Editing an antibody Fv against response regulator PleD

The target, response regulator PleD from Planctomycetia, possibly just one domain, is: MSDSTLPEGTHRILIADDNVANRELLEAYLAEIDCEIETSVDGQDTLDKIASFEPDVVLLDVMMPKLSGFEVCKQIKDNPDTSHVMVFVDVSNAFAMP

The starting antibody Fv is: VH: EVQLVESGAEVKKPGSSVKVSCKASGGSFSLHIYSWVRQAPGQGLEWMGGIFPLINQANYAQKFQGRVTITADRSTSTVYMELSGLRSEDTAVYYCARNALTRSPNGITLWGRGTLVTVSS VL: QSVLTQPPSASGTPGQRVTISCSGSSSNIGSRDVYWYQQLPGTAPKLLIYRNNKRPSGVPDRFSGSKSGTSASLAISGLRSEDEADYYCATQLDNPTPSVFGGGTKLTVL

Co-folded model of the target and the binder:
């Protein structure tokens, strides 16, 4: 085993978007990948799912009910128990642009 | 097994551009973040930017904003870094690096061997 | 210049304990995880410590990491000649991957 190669764990992805079409689009992109997927539909649901699903990655839309994606991202990063979670904000806009 | 292979060393003139490739083998290409980190001779590590191929989202260090472009090709599992407006201080070893997205371990867990780009007149 | 400050050099003799510091601020080390990378001469870096104090598989337990407030520390006990290398701390700011490195510390084993 090379010192530059480290084993990987299970990929767990949370899709946080209040729009069903956006969630389905992201799920379709993920369909060819062996990962565990959960969804959330608003900012508070997203924070709840951080605890229950324990994602490695959160794909986070900006415009969501209750808490915006930016507010959710800030809470995740400011909490030491969750600051390690990778968060990508404004993902629906990124797909629209390409 | 799992490897990052950068393209070969290059010699460039000031004012030109260089595009370095990094082919990832093994594992899922789309579920990793790829970074470019450079190291000038006798100097420290300098993060230039990164890309998440799944969503085609790239981020750049402020120092390189406007000069660097990082792209990914999912069909060939290859990441590219293009640096324009080359100057002598851009002479460095350029590393391709992969960030693990799992909880344990995370951070940059896989580094390529690096490729030397020399900028000289 | 790096927002993470490391001493440019450190030294020790075989068997001793040496520490390498990494000083930052509340916006980085104070609120984000710290990583350490070892770069042996002529090689690419490798991950030594992740999430402040955790060792990946294959890293000996004589390497340890810690942080307190806005500072982090790498400790190497039972120093060996093969530990002679450059050591870098790093943090994630708002990016999905470590996005700032300390200036590096060259460790010499006397």
């Amino acid at each position: 085993m090379s010192d530059s190669t480290l084993p990987e764990g299970t990929h767990r992805i949370l899709i946080a978007d209040d729009n069903v079409a956006n969630r389905e689009l992201l799920e379709a992109y993920l369909a060819e990948i062996d990962c565990e997927i959960e969804t959330s539909v608003d900012g508070q649901d997203t924070l709840d799912k951080i605890a229950s699903f324990e994602p490695d990655v959160v794909l986070l839309d900006v415009m969501m009910p209750k808490l915006s994606g930016f507010e959710v991202c800030k809470q995740i990063k400011d909490n030491p128990d969750t600051s390690h979670v990778m968060v990508f904000v404004d993902v629906s806009n990124a797909f629209a642009m390409p | 097994e799992v490897q990052l292979v950068e393209s070969g060393a290059e010699v460039k003139k000031p004012g030109s551009s260089v595009k370095v490739s990094c082919k990832a083998s093994g594992g899922s290409f789309s579920l990793h973040i790829y970074s470019w980190v450079r190291q000038a001779p006798g100097q420290g590590l300098e993060w230039m930017g990164g890309i998440f191929p799944l969503i085609n989202q790239a981020n750049y260090a402020q120092k390189f904003q406007g000069r660097v472009t990082i792209t990914a090709d999912r069909s060939t599992s290859t990441v590219y870094m293009e640096l324009s407006g080359l100057r002598s201080e851009d002479t460095a070893v350029y590393y391709c690096a992969r960030n693990a997205l799992t909880r344990s371990p995370n951070g940059i867990t896989l580094w390529g061997r690096g490729t030397l780009v020399t900028v000289s007149s | 210049q790096s927002v993470l400050t490391q001493p440019p050099s450190a030294s020790g003799t075989p068997g001793q304990r040496v520490t390498i510091s990494c000083s930052g601020s509340s916006s980085n080390i104070g609120s984000r995880d710290v990583y350490w990378y070892q770069q042996l001469p002529g090689t690419a870096p490798k991950l030594l410590i992740y999430r402040n104090n955790k060792r990946p598989s294959g890293v000996p337990d004589r390497f340890s990491g810690s942080k307190s407030g806005t500072s982090a520390s790498l400790a190497i006990s039972g120093l060996r000649s093969e530990d002679e290398a450059d050591y870098y701390c790093a943090t994630q700011l708002d990016n999905p991957t470590p996005s700032v490195f300390g200036g590096g510390t060259k460790l010499t084993v006397l």

The site combines a hydrophobic patch around target Met86, Phe88, Val91 and Phe95 with polar loops bearing Glu8, His11 and Asp56. All structures and outcomes here are computed predictions, not measurements. Numbering is sequential along each chain, without an antibody scheme. Each trial edits the template, the best design so far.

Might the variant with heavy-chain Ile55→Phe and Leu101→Phe bind more poorly? Yes, poorer binding is expected. In the template, Ile55 rests against target Leu59, Phe88, Val91 and Phe95, and Leu101 against target Val57 and Met86. The rings may be too bulky, but the variant cannot be placed reliably.

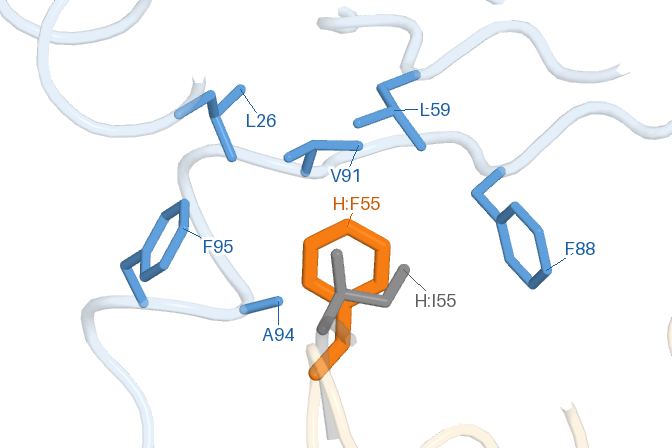
Heavy-chain Ile55→Phe is shown near target Phe88, Val91 and Phe95, with the old side chain gray, the new orange and target residues blue. The close-ups each come from a single predicted structure, whose polar contacts are dashed; the text counts only contacts that most of the models share.

Do light-chain Arg32→Asp and Gln92→Tyr loosen the hold on the target? Yes, the predicted hold is greatly reduced. Arg32 hydrogen-bonds to the backbone of target Lys77, while Gln92 has no lasting contact. Aspartate cannot donate that bond, a possible cause, though the new arrangement is uncertain.

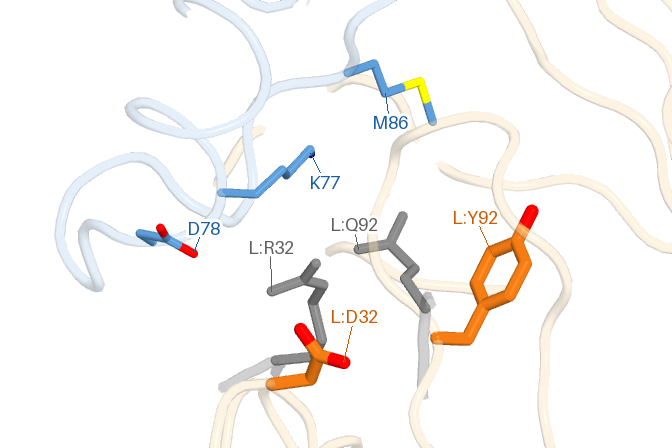
Light-chain Arg32→Asp and Gln92→Tyr appear with target Lys77, Asp78 and Met86.

Would heavy-chain Leu54→Tyr and Ile55→Val make a stronger or weaker candidate? Much weaker, by prediction. Leu54 lies against target Leu30, and Ile55 against the hydrophobic patch. Reshaping both may spoil the fit, but there is no dependable structure and neither edit can be blamed alone.

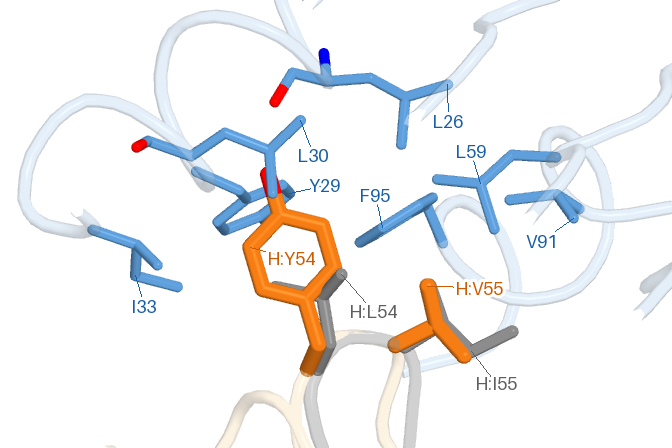
Heavy-chain Leu54→Tyr and Ile55→Val are overlaid on the template's pose near target Leu30, Val91 and Phe95.

Do heavy-chain Leu101→Ile and Thr102→Lys leave the target bound more firmly? Yes, firmer binding is predicted, and both join the template. The binder shifts, and Ile101 adds target His11 and Asp56 to Val57 and Met86. Where Thr102 meets only target His11, Lys102 also reaches target Glu8 and Gly9, hydrogen-bonds to the Thr10 backbone and forms a salt bridge with Asp56. A long, positive side chain plausibly suits these acidic loops.

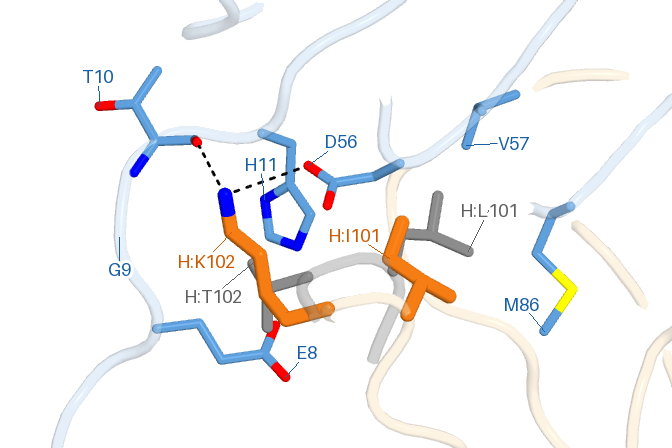
Heavy-chain Leu101→Ile and Thr102→Lys appear with target Glu8, His11, Asp56 and Met86.

Might heavy-chain His32→Gln and Leu54→Ile impair binding? Yes, poorer binding is expected. Ile54 keeps target Leu30 and adds Ile33, but the binder moves. Hydrogen bonds vanish from heavy-chain 32 to target Glu8, and from heavy-chain 54 and Arg74 to target Tyr29, perhaps outweighing the added packing.

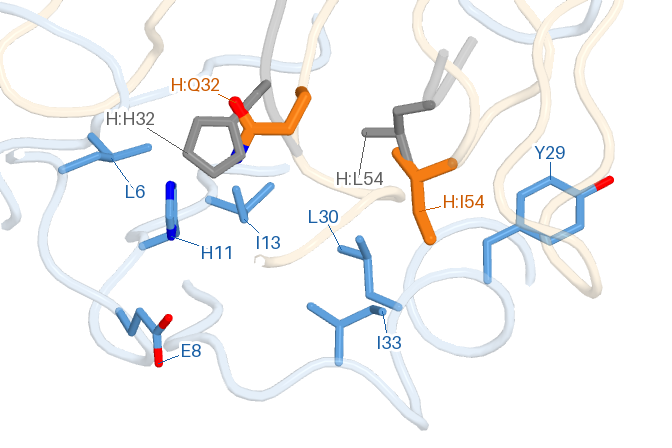
Heavy-chain His32→Gln and Leu54→Ile appear with target Glu8, Tyr29 and Leu30.

Do heavy-chain Leu54→Ile and Ile101→Thr reduce the hold? Yes, the modelled hold weakens. In a shifted pose, position 54 trades its backbone hydrogen bond with target Tyr29 for packing. Thr101 hydrogen-bonds to target His11 and keeps Met86 but loses Asp56 and Val57, suggesting that a small polar residue covers this spot less well.

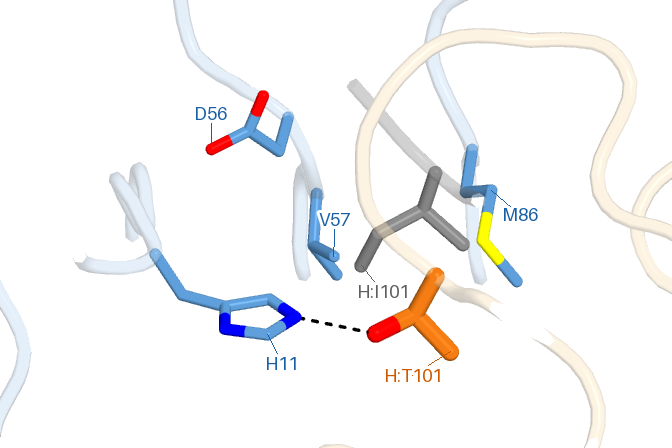
Heavy-chain Ile101→Thr is drawn with target His11, Asp56, Val57 and Met86.

Would heavy-chain Leu31→Tyr and Ile55→Leu give a stronger or weaker binder? Far weaker, the prediction says. Tyr31 adds target Cys35 to His11 and Ile33, and Leu55 adds target Leu59. Heavy-chain Phe52 loses target Val57 and heavy-chain Lys102 loses target Gly9, but the contacts hardly explain so large a drop.

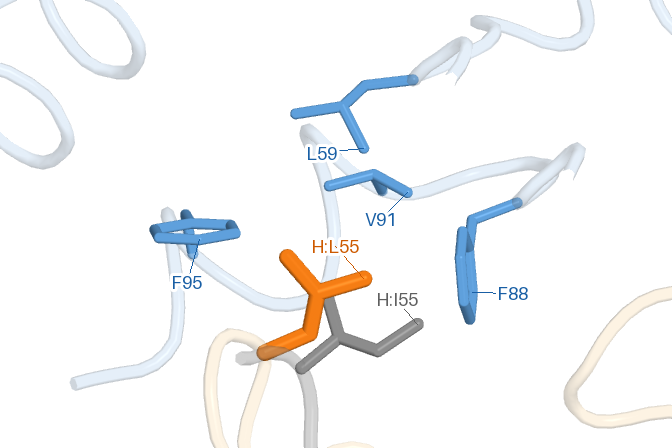
Heavy-chain Ile55→Leu is drawn with target Leu59, Phe88, Val91 and Phe95.

Is the target held more firmly with heavy-chain Arg98→Ser and light-chain Asn95→Val? No, less firmly, as modelled. Arg98 grazes target Glu8 and Asn95 grazes target Phe88, while neither replacement keeps a contact. The binder shifts, losing some packing against target Gly9, Val57 and Phe95, so the original residues may help position their neighbours.

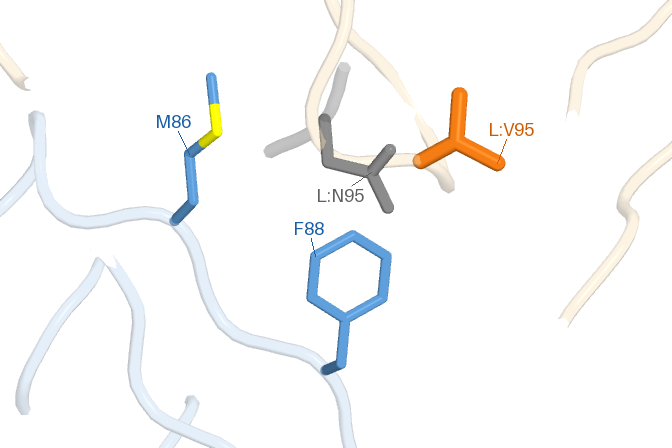
Light-chain Asn95→Val is drawn with target Met86 and Phe88.

Might heavy-chain Ile55→Tyr and Gln57→Tyr make binding poorer? Yes, much poorer binding is expected. Tyr55 adds target Leu26 and Ala94, while Tyr57 gives up glutamine's faint contact with target Phe88 and Val91. Burying a large ring and its hydroxyl in a hydrophobic patch may cost more than it gains.

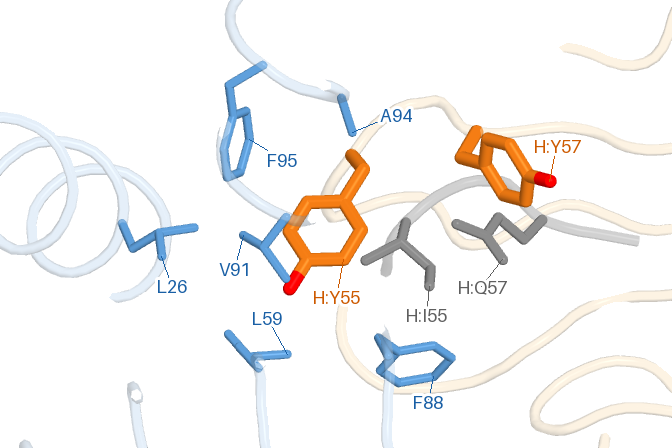
Heavy-chain Ile55→Tyr and Gln57→Tyr appear with target Leu26, Phe88, Val91 and Ala94.

Do heavy-chain Pro105→Leu and light-chain Asp94→Asn weaken the hold? No, the predicted hold becomes firmer, and both are kept. Pro105 meets target Asp3 and Asp94 brushes target Lys77, yet neither successor has a steady partner. The benefit may be indirect: as the binder resettles, heavy-chain Arg103 gains contact with target Glu54 and a backbone hydrogen bond to target Asp56.

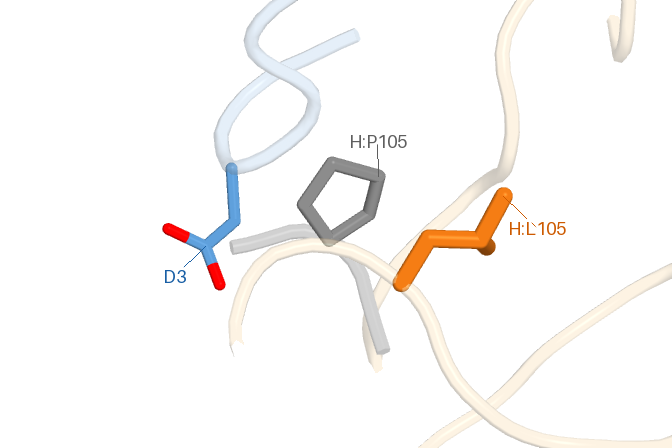
Heavy-chain Pro105→Leu is drawn with target Asp3.

Would heavy-chain Ile55→Val and Asn56→Leu make a stronger or weaker candidate? Stronger, by prediction, and both carry forward. Val55 adds target Leu59 and Val91 to Phe88 and Phe95, and Leu56 reaches target Ala94 where asparagine has no partner. Heavy-chain Gln57 gains hydrogen bonds to the backbone of target Val89 and Asp90. The loop may seat more snugly, so valine's earlier showing could reflect the accompanying Tyr54.

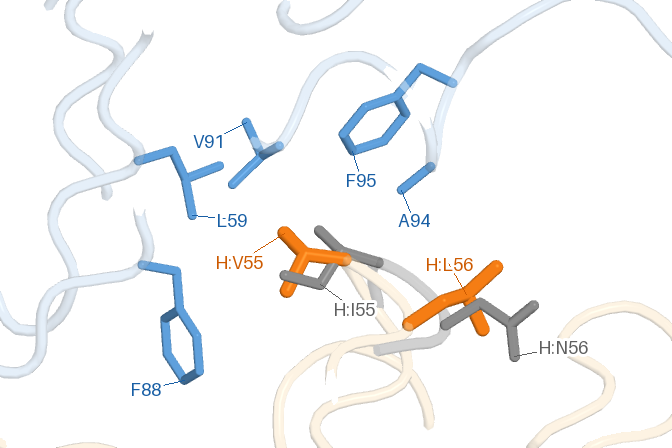
Heavy-chain Ile55→Val and Asn56→Leu appear with target Leu59, Phe88, Val91 and Ala94.

Might the variant with heavy-chain Ile33→Tyr and Gln57→Leu bind more poorly? Yes, far poorer binding is expected. Position 33 switches from target Met86 to Phe88, which heavy-chain Val55 loses. Leu57 still touches target Phe88, but its side chain cannot replace glutamine's hydrogen bonds, and heavy-chain Arg74 loses its bond to target Ala94. These polar losses probably contribute.

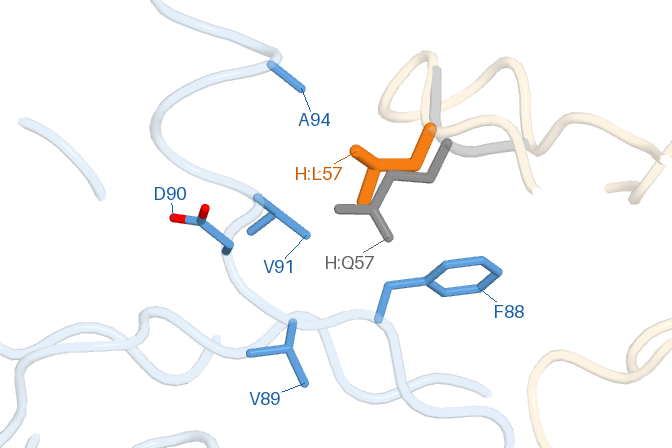
Heavy-chain Gln57→Leu is drawn with target Phe88, Val89 and Asp90.

Do light-chain Arg32→Gln and Asn94→Gln reduce the hold? No, the computed hold is about the same, and the template stays. Position 32 exchanges a glancing contact with target Ser83 for a hydrogen bond to His84, and Gln94 newly skims target Ser83. Heavy-chain Arg103 loses target Glu54, perhaps cancelling any gain.

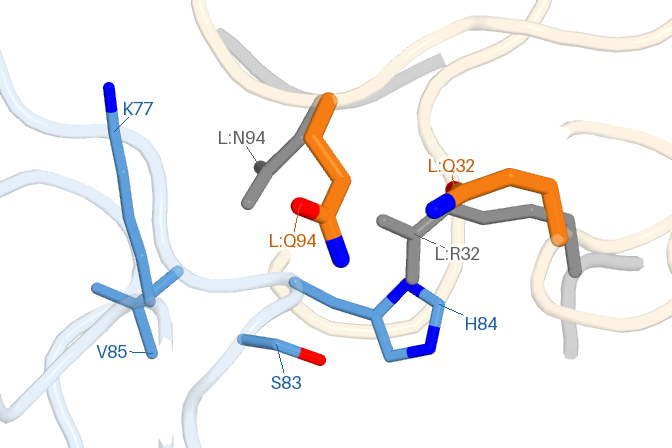
Light-chain Arg32→Gln and Asn94→Gln appear with target Ser83 and His84.

Would heavy-chain Gln57→Thr and Lys102→Thr give a stronger or weaker binder? Weaker, as modelled. Thr57 keeps target Phe88 but loses the bonds to Val89 and Asp90. Thr102 retains its packing but loses the target Thr10 bond and Asp56 salt bridge. Threonine seems too short at both positions, and it lacks lysine's charge.

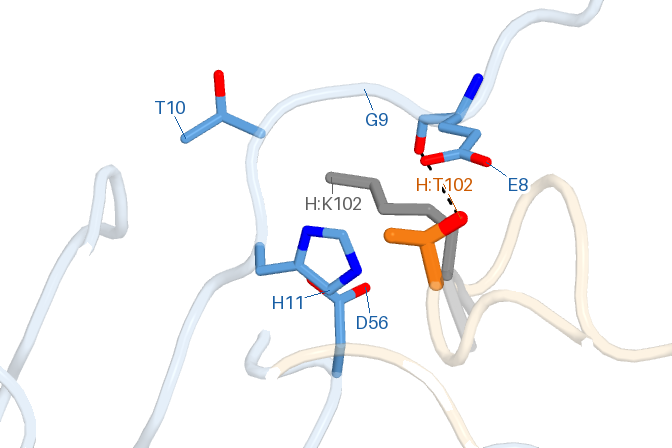
Heavy-chain Lys102→Thr is drawn with target Glu8, Thr10, His11 and Asp56.

Do heavy-chain Lys102→Asp and Arg103→His leave the target bound more firmly? No, looser binding is predicted. Asp102 puts a negative charge beside target Asp56, probably turning attraction into repulsion. His103 hydrogen-bonds to target His84 but gives up arginine's contacts with target Glu54 and Asp56.

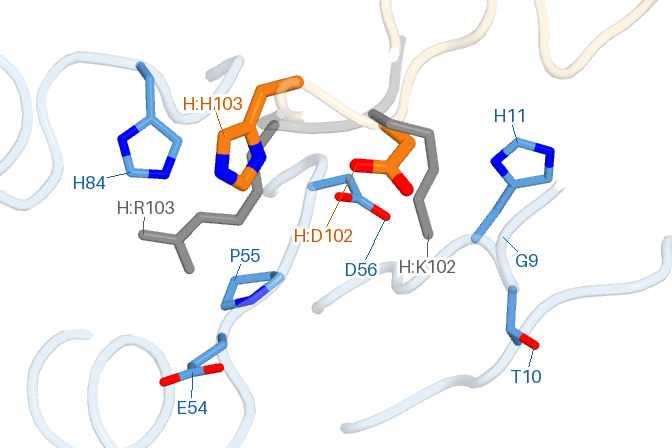
Heavy-chain Lys102→Asp and Arg103→His appear with target Glu54, Asp56 and His84.

Might heavy-chain Val55→Leu and Lys102→Thr impair binding? Yes, much poorer binding is expected. The salt bridge to target Asp56 disappears again, and Leu55 swaps target Leu59 for Ala94, while heavy-chain Ile33, Gln57 and Arg74 lose contacts. The drop exceeds that of the other Lys102→Thr variant, suggesting that leucine's shape fits poorly at 55.

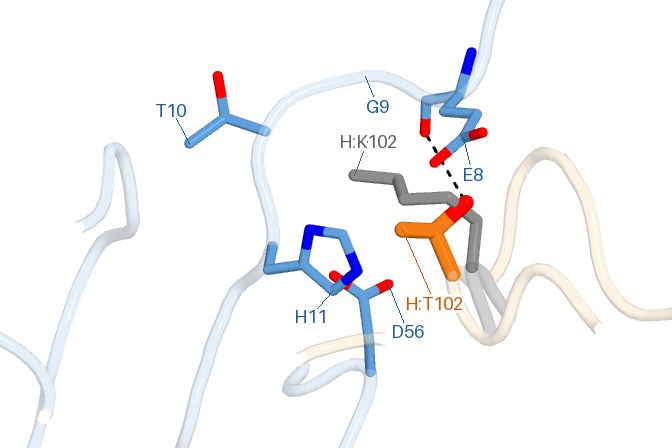
Heavy-chain Lys102→Thr is shown beside target Glu8, His11 and Asp56.

Do heavy-chain Ile33→Leu and Ala100→Gly loosen the hold? No, the predicted hold becomes firmer, and both are adopted. Leu33 touches target Met86 more lightly than isoleucine, and Gly100 drops alanine's marginal contact with target Glu8. Heavy-chain Phe52 gains target Met86, and light-chain Tyr50 and Asn94 gain target Pro7 and Ser83, respectively. Other contacts are lost, so the cause remains unclear.

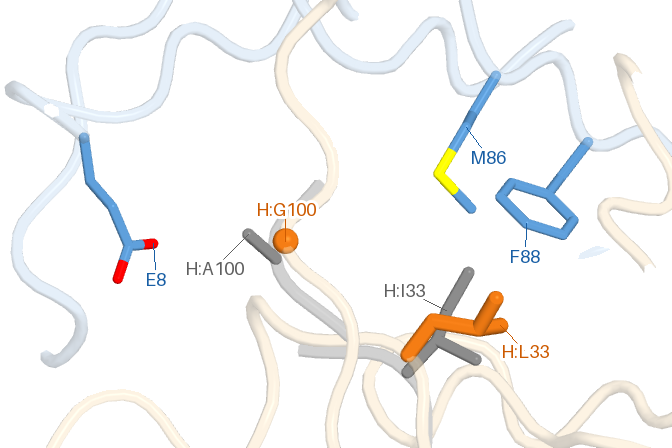
Heavy-chain Ile33→Leu and Ala100→Gly appear with target Glu8, Met86 and Phe88.

Which design is best overall? It carries heavy-chain Ile33→Leu, Ile55→Val, Asn56→Leu, Ala100→Gly, Leu101→Ile, Thr102→Lys and Pro105→Leu with light-chain Asp94→Asn, and is predicted to bind far better than the start.

Its sequence is: VH: EVQLVESGAEVKKPGSSVKVSCKASGGSFSLHLYSWVRQAPGQGLEWMGGIFPLVLQANYAQKFQGRVTITADRSTSTVYMELSGLRSEDTAVYYCARNGIKRSLNGITLWGRGTLVTVSS VL: QSVLTQPPSASGTPGQRVTISCSGSSSNIGSRDVYWYQQLPGTAPKLLIYRNNKRPSGVPDRFSGSKSGTSASLAISGLRSEDEADYYCATQLNNPTPSVFGGGTKLTVL

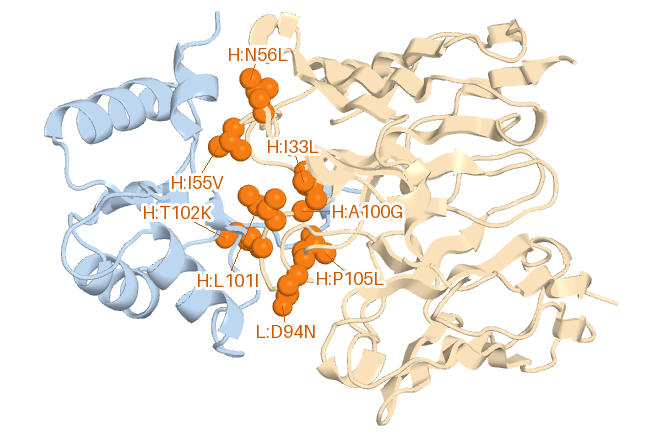
The final complex shows the target pale blue, the binder pale orange and the changed side chains as orange spheres.

What does this target want from a binder? The predictions favor hydrophobic heavy-chain Phe52, Leu54, Val55 and Leu56 over the surface around target Phe88, with heavy-chain Gln57 bonding to the adjacent backbone. At the polar loops they favor aliphatic heavy-chain Ile101 against target His11 and Met86, positive heavy-chain Lys102 against target Asp56, and heavy-chain His32 and Arg98 beside target Glu8. Light-chain Asn94 and Asn95 add hydrogen bonds at target Ser83 and Val85.

Because the edits come in pairs, individual preferences are inferences. The predictions disfavor leucine or aromatic rings at heavy-chain 55, replacing heavy-chain Leu54 or Gln57, and threonine or aspartate in place of heavy-chain Lys102. They appear to reward shape and charge matching more than extra contact alone.